Nanobody changes at the serine face of an acyl carrier protein

The most distinctive residue of this site is a serine at the start of a helix, the one in the Asp-Ser-Val stretch, where acyl carrier proteins carry their phosphopantetheine arm. The target is the acyl carrier protein from Nocardia, possibly one domain of a longer protein, and the binder is a nanobody. Everything below, structures and outcomes alike, comes from computation; no binding has been measured in a laboratory.

Target sequence: MTHNRIHTSSEVTDTVLRMFGTELDTEVRPHDAISDLSAIDSVKLMRLVTDLEDHYRISLDDDAVFTVTTVGDLIDLVSTTLDSQP
Starting nanobody sequence: QVQLAESGGGLVQPGGSLRLSCSASGGQSQFRFFGWYRQAPGKQRELVASIIRSALQLTNYADSVKGRFTISRDNVEKRVYLEMNNLKPEDTAVYYCNALVGRREYWGQGTQVTVSS

Predicted starting complex, target first:
């Protein structure tokens, strides 16, 4: 029984914003363009993506990851991927 | 299986330039991340530059190479490049191509760069 799995849209939003905020040491909003976030770079973004995949035990579609432009796009991708799990 | 092959290394005088190339072959996966690392004799391998597969154009550079080195990629040819300008003796090292395919990491065999008079 996996009683620790709570994957609401609100929970995904809170998790993504917290992880971005912690990694970048700044407040992050869903509307923020990822490329405009101060201190963002290729290593930090890939770490964030990998950490989200580990946290949710999912595999994000590689082509979808590369179309993400805002933090909200990433939130939506995680939510959609969780919803398509059997 | 994915294979990475570096080329473009060599001997160059201080102030000179080199362009390293890395080509990826095998597999059907998209590469999330390419990196260039280097290792000088007796030193730890260090990240020099990296780039993600994205229109976001996110890169990363070691402080010691900022403004002198440029990483770029060709998504069509599955190649990554390192343009190295204003080379210094301390840039002497074996340069390794690194790639992430999904969650798996791959390394090339390395190419020697020597900056000497």
């Amino acid at each position: 029984m996996t009683h620790n799995r709570i994957h609401t849209s609100s929970e995904v939003t809170d998790t993504v914003l917290r992880m971005f905020g912690t990694e970048l040491d700044t407040e992050v909003r869903p509307h923020d363009a990822i490329s405009d976030l101060s201190a963002i770079d290729s290593v930090k973004l890939m770490r964030l993506v990998t950490d989200l995949e580990d946290h949710y035990r999912i595999s994000l579609d590689d082509d979808a990851v590369f179309t993400v432009t805002t933090v909200g796009d990433l939130i939506d991708l995680v939510s959609t991927t969780l919803d398509s799990q059997p | 299986q994915v294979q990475l092959a570096e080329s473009g290394g060599g001997l160059v005088q201080p102030g000179g330039s080199l362009r390293l190339s890395c080509s990826a072959s095998g597999g059907q996966s998209q590469f999330r991340f390419f990196g260039w690392y280097r290792q000088a004799p007796g030193k730890q391998r260090e990240l020099v530059a990296s780039i993600i597969r994205s229109a976001l154009q996110l890169t990363n550079y070691a402080d010691s190479v900022k403004g002198r080195f440029t990483i770029s990629r060709d998504n069509v040819e599955k190649r990554v490049y390192l343009e190295m300008n204003n080379l210094k003796p301390e840039d002497t090292a074996v340069y390794y191509c690194n790639a992430l395919v999904g969650r798996r990491e791959y390394w090339g065999q390395g190419t020697q760069v020597t900056v000497s008079s």

Residues are numbered sequentially along each chain, so the nanobody numbers do not follow an antibody scheme. The serine is target Ser42. Around it lie greasy residues such as Leu45, Met46 and Phe66, and an acidic group that includes Glu53, Asp54 and Asp62. In the starting model, the nanobody's CDR2 covers the serine and its greasy neighbors, while arginines in CDR1 and CDR3 face the acids. Each design below is compared with the best design so far.

Design 1. Ile51Val/Gly102Leu is predicted to diminish binding, so the starting design stays the best so far. Ile51, in CDR2, makes only slight contact with target Ser42, and Gly102, in CDR3, only grazes Asp62. The changed model is too uncertain to show new contacts. Leucine adds greasy bulk beside an acid, which may be unwelcome, but the two changes cannot be separated.

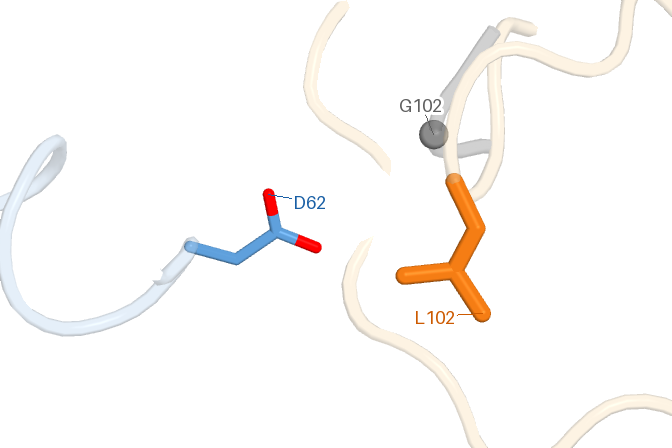
Close-up of Gly102Leu near target Asp62, with the old side chain in gray, the new one in orange and the target residue in blue. These views use one predicted model apiece and draw its polar contacts as dashes; the text follows the consensus of the predictions, so the two can differ.

Design 2. Thr59Leu is disfavored by the calculation, and the best design so far is kept. Thr59 sits in CDR2, where its backbone hydrogen-bonds with the backbone of target Ser42. Leucine has the same backbone, so that contact alone does not explain the result. The leucine model is not reliable enough to show what happens to the bond.

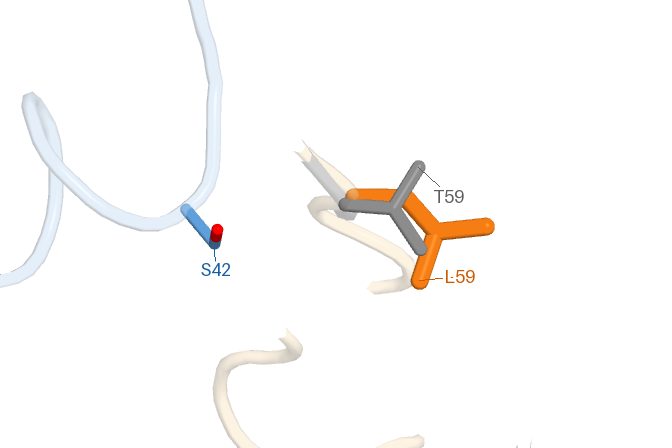
Close-up of Thr59Leu near target Ser42, with the variant laid onto the earlier design's pose.

Design 3. Phe31Met is predicted to leave binding about where it was, and it is not carried forward. This CDR1 residue has no lasting contact with the target, either as phenylalanine or as methionine. A side chain that does not touch the target probably has little direct say in binding, which fits the flat outcome.

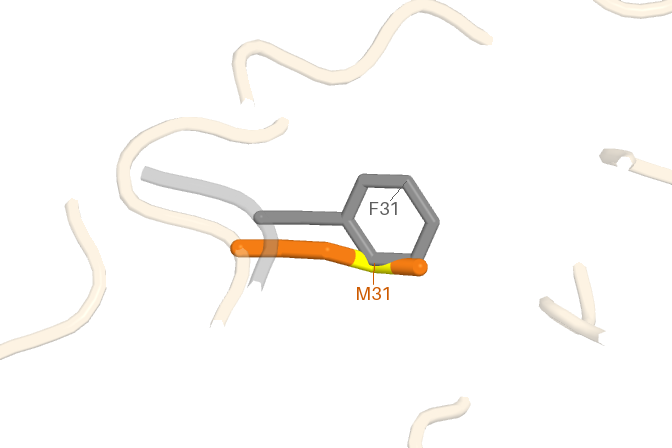
Close-up of Phe31Met, where no target residue is close enough to be drawn.

Design 4. Leu58Phe/Arg103Glu is predicted to diminish binding, and the best design so far is unchanged. In CDR2, Leu58 rests against target Ile40, Asp41, Ser42 and Leu45. In CDR3, Arg103 forms a salt bridge with Asp54. Glutamate would set negative charge against negative charge, a likely source of trouble. The larger phenylalanine may also contribute, and an uncertain pose leaves their shares unknown.

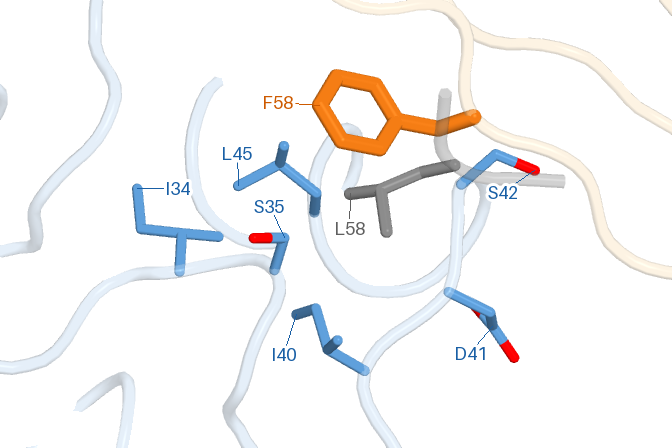
Close-up of Leu58Phe near target Ile34, Ser35, Ile40, Asp41, Ser42 and Leu45, with the variant laid onto the earlier design's pose.

Design 5. For Arg32Lys/Leu58Tyr, the calculation gives weaker predicted binding, and the pair is dropped. Arg32, in CDR1, lies against target Met46 and Asp62, forms salt bridges with Glu53 and Asp62, and uses its side chain to hydrogen-bond to the backbone of Leu60. Lysine keeps the positive charge but has fewer groups for hydrogen bonding, which may matter here. Leu58 again touches Ile40, Asp41, Ser42 and Leu45; tyrosine is bulkier and more polar. The new contacts cannot be read with confidence, nor can the blame be divided.

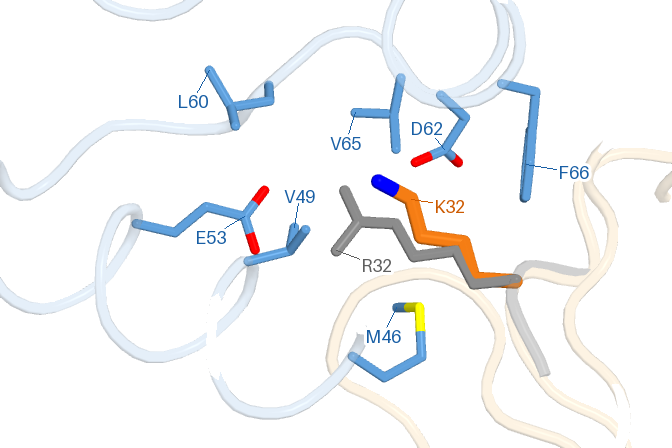
Close-up of Arg32Lys near target Met46, Val49, Glu53, Leu60, Asp62, Val65 and Phe66, with the variant laid onto the earlier design's pose.

Design 6. Ile52Met is predicted to boost binding and becomes the best design so far. This CDR2 residue touches target Ser42, Leu45 and Met46 both before and after the change. Elsewhere, Phe33 gains contact with Ser42, Ala55 with Phe66, and Asn60 a hydrogen bond to Asp41. Methionine's longer, flexible greasy chain probably suits this surface.

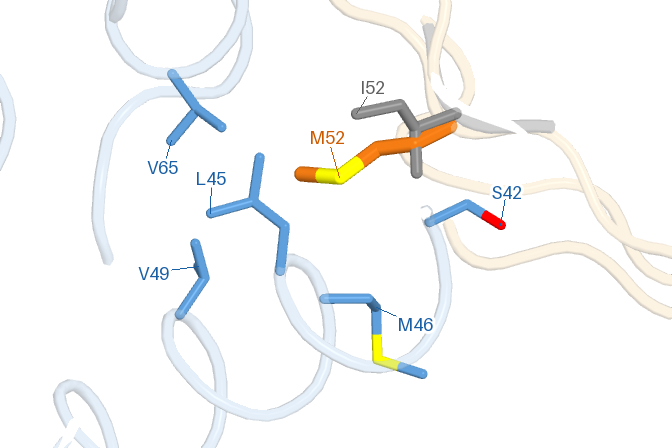
Close-up of Ile52Met near target Ser42, Leu45, Met46, Val49 and Val65.

Design 7. Phe33Met/Thr59Leu is strongly disfavored by the calculation, so the Met52 design remains the best so far. In CDR1, Phe33 lies against target Ser42, Val43 and Met46; in CDR2, Thr59 keeps its backbone-to-backbone hydrogen bond with Ser42. Thr59Leu also scored poorly alone, in design 2. Losing the aromatic ring at 33 may add to the harm, but this pair does not prove it, and its pose is unclear.

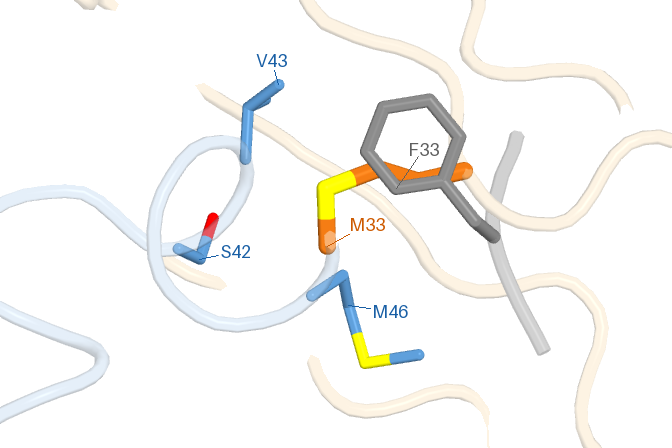
Close-up of Phe33Met near target Ser42, Val43 and Met46.

Design 8. Arg32Tyr is predicted to diminish binding by a large margin, and it is not kept. The arginine has salt bridges with target Glu53 and Asp62 and a side-chain hydrogen bond to the backbone of Leu60. Tyrosine carries no positive charge to answer the acids, a likely reason for the drop. Here the change stands alone, so the loss belongs to position 32, although the new pose is doubtful.

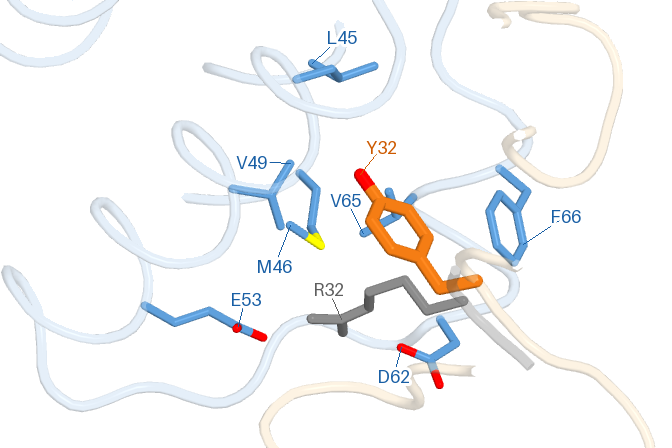
Close-up of Arg32Tyr near target Leu45, Met46, Val49, Glu53, Asp62, Val65 and Phe66.

Design 9. Ser54Met comes out about level in predicted binding, and the best design so far stays in place. Ser54, in CDR2, has only light contact with target Phe66 and Val68. Methionine reaches Leu45, Val49, Val65, Val68 and Leu74, and Ala55 gains a backbone-to-backbone hydrogen bond with Val68. In exchange, Arg53 loses its salt bridge with Asp63, Ala55 its contact with Phe66, and Leu56 its contact with Ile34. These gains and losses may roughly cancel.

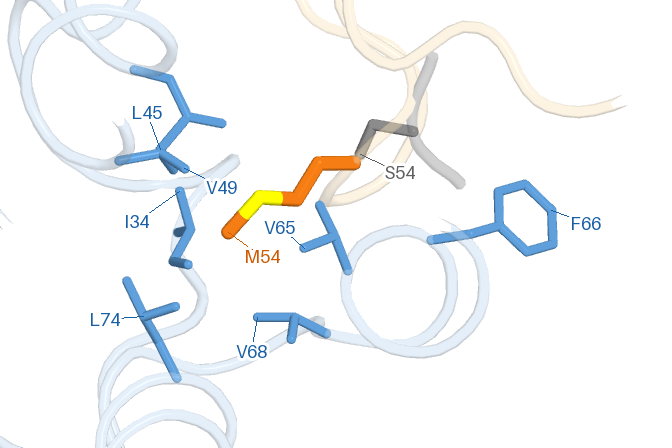
Close-up of Ser54Met near target Ile34, Leu45, Val49, Val65, Phe66, Val68 and Leu74.

Design 10. With Leu56Gln/Arg103Tyr, predicted binding falls sharply, and neither change is carried forward. Leu56, in CDR2, touches target Ile34 and Thr69. Arg103, in CDR3, lies against Glu53 and forms salt bridges with Glu53 and Asp54. Tyrosine gives up the positive charge, and glutamine puts a polar group where a greasy one sat; either could hurt. The pose is too unsure to tell more.

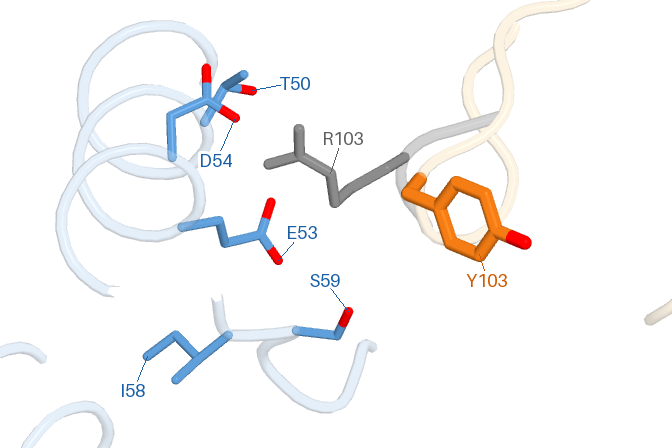
Close-up of Arg103Tyr near target Thr50, Glu53, Asp54, Ile58 and Ser59, with the variant laid onto the earlier design's pose.

Design 11. Arg103Ile is disfavored by the calculation, and the best design so far holds. The arginine's contact with target Glu53 and its salt bridges with Glu53 and Asp54 disappear, and isoleucine finds no stable partner. Asn60 also loses its hydrogen bond to Asp41. An uncharged side chain cannot pair with these acids, which probably explains the drop. This design tests position 103 by itself.

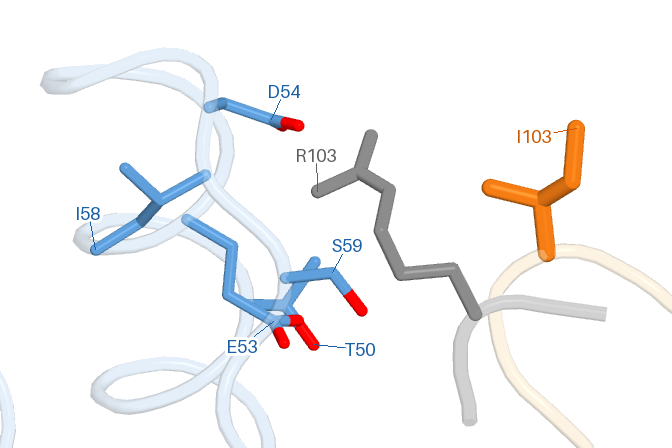
Close-up of Arg103Ile near target Thr50, Glu53, Asp54, Ile58 and Ser59.

Design 12. Leu58Ile/Val101Arg is predicted to boost binding, and both changes enter the best design so far. Ile58 keeps the contacts with target Asp41, Ser42 and Leu45 but trades Ile40 for Ser35. In CDR3, residue 101 makes only slight contact with Asp62, as valine or as arginine. Leu56 shifts from Ile34 to Ser35, and Asn60 loses its hydrogen bond to Asp41. A positive charge near the acids may help, but no salt bridge appears at 101, and the credit cannot be split.

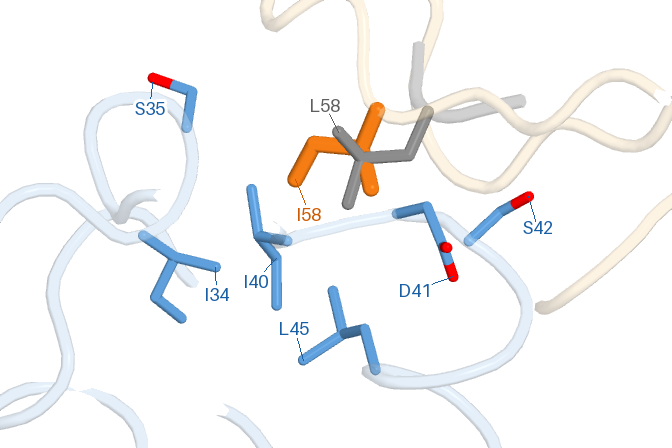
Close-up of Leu58Ile near target Ile34, Ser35, Ile40, Asp41, Ser42 and Leu45.

Design 13. Ser54Met/Leu56Gly is favored by the calculation and becomes the best design so far. Ser54 has no lasting contact at this stage, whereas Met54 reaches target Leu45, Val49, Val65, Val68 and Leu74. Leu56 gives up its contact with Ser35, and Gly56 makes none. Met52 adds Val49, while Ala55 adds Ile34 and a backbone-to-backbone hydrogen bond with Val68. Greasy Met54 suits its greasy surroundings, yet Ser54Met alone was neutral in an earlier background, so the gain belongs to the pair in this context.

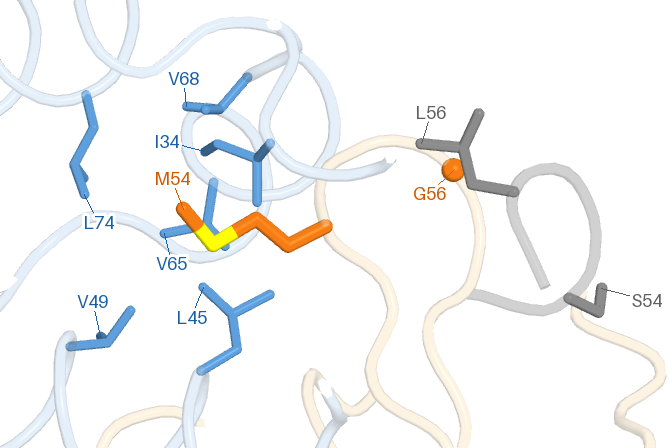
Close-up of Ser54Met/Leu56Gly near target Ile34, Leu45, Val49, Val65, Val68 and Leu74, with the old binder laid onto the new pose.

Design 14. Arg32Ala/Ile51Gln is predicted to diminish binding, leaving the best design so far as it was. Arg32 loses its salt bridges with target Glu53 and Asp62, its hydrogen bond to the backbone of Leu60 and its contact with Met46; Ala32 only brushes Asp62 and Val65. Residue 51 has the same faint contact with Ser42 before and after. Gln30 leaves Phe66, and the backbone hydrogen bonds from Thr59 and Asn60 to Ser42 vanish. Phe33 gains Val43 and Arg103 gains contact with Asp54, apparently too little to compensate. Loss of charge at 32 is a likely factor, though the pair does not isolate it.

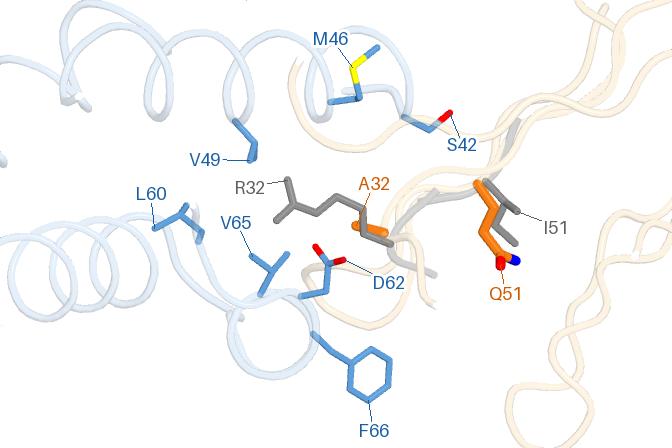
Close-up of Arg32Ala/Ile51Gln near target Ser42, Met46, Val49, Leu60, Asp62, Val65 and Phe66.

Design 15. Gln30Arg makes no real difference to predicted binding, and the best design so far is retained. Gln30, in CDR1, touches target Phe66. Arginine keeps that contact and adds a salt bridge with Asp63, but Arg32 loses its contact with Met46. The new charge pair may simply be offset by that loss.

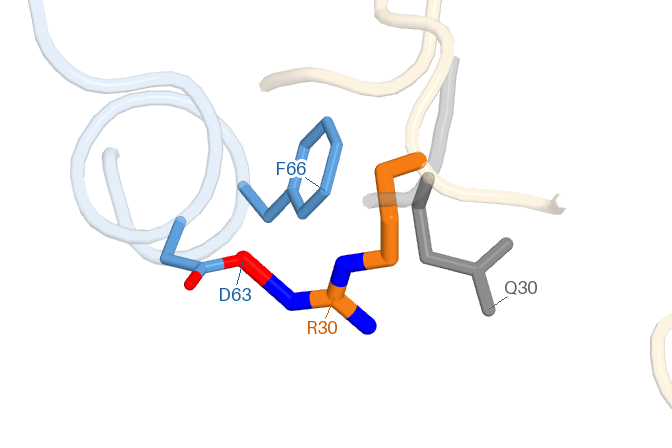
Close-up of Gln30Arg near target Asp63 and Phe66.

Design 16. Leu100Val is predicted to boost binding and is carried forward as the best design so far. This CDR3 residue touches target Met46 in both forms. Around it, the Arg103 side chain gains a hydrogen bond to the backbone of Ile58, while Arg32 loses some contact with Asp62. The smaller valine may let the loop settle better, but the contacts only hint at this.

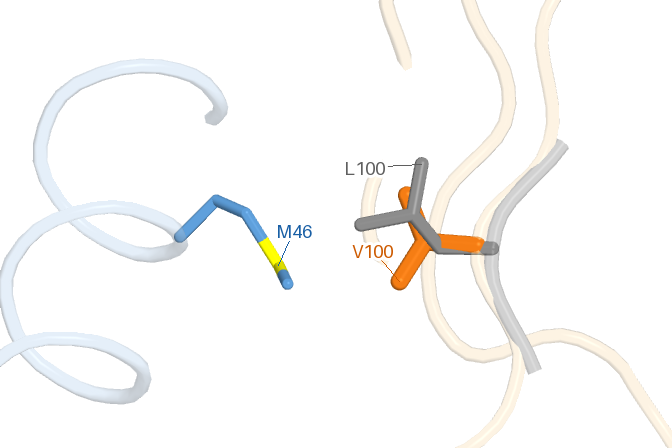
Close-up of Leu100Val near target Met46.

Design 17. Gln30Leu is predicted to bind about as well as the best design so far, and it is not adopted. Both glutamine and leucine rest against target Phe66. With the same contact before and after, a flat outcome is unsurprising.

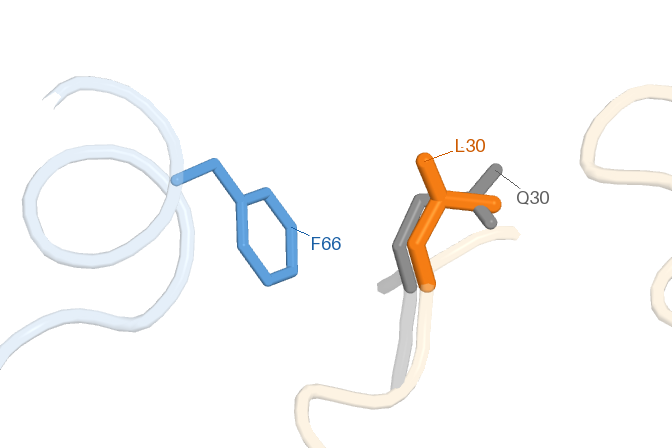
Close-up of Gln30Leu near target Phe66.

The overall best is therefore design 16, which carries Ile52Met, Ser54Met, Leu56Gly, Leu58Ile, Leu100Val and Val101Arg. It is predicted to bind far better than the starting nanobody, with a confidently modelled interface.

Final nanobody sequence: QVQLAESGGGLVQPGGSLRLSCSASGGQSQFRFFGWYRQAPGKQRELVASIMRMAGQITNYADSVKGRFTISRDNVEKRVYLEMNNLKPEDTAVYYCNAVRGRREYWGQGTQVTVSS

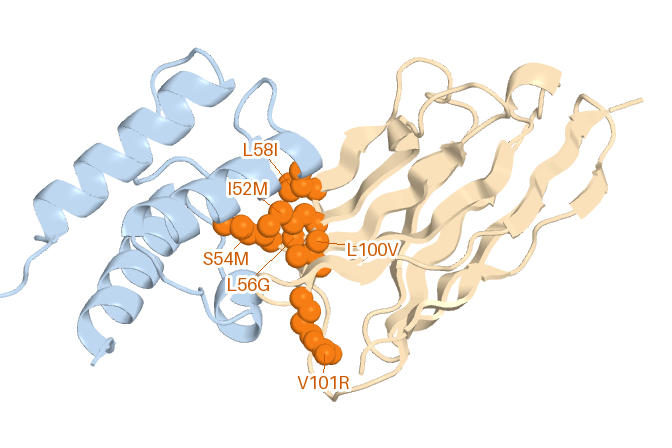
The whole final complex, with the target in pale blue, the binder in pale orange and the side chains that differ from the start as orange spheres.

What this target wants from a binder

The predictions favor positive charge facing the target's acids. Arg32 serves Glu53 and Asp62, and Arg103 serves Asp54. Replacing either one alone with an uncharged side chain lowers predicted binding, and every pair that alters them does too. Even lysine at 32 appears in a losing pair, so arginine is the safer choice.

Over the greasy surface, the predictions favor flexible, greasy side chains from CDR2. Met52 is supported on its own. Met54 reaches the most greasy residues, but its benefit appears only together with Gly56. At 58, isoleucine belongs to a winning pair, while phenylalanine and tyrosine belong to losing ones, which suggests, without proving, that aromatic bulk is best avoided. In CDR3, valine is preferred to leucine at 100, against Met46.

Around Ser42, it seems wise to keep Thr59, since leucine there does poorly alone and in a pair. Phe33 is also worth keeping, though its own share is untested. Positions 30 and 31 tolerate the changes tried, so they offer freedom more than gain. Above all, the predictions warn against removing the arginines' charge or setting a negative charge against the acids.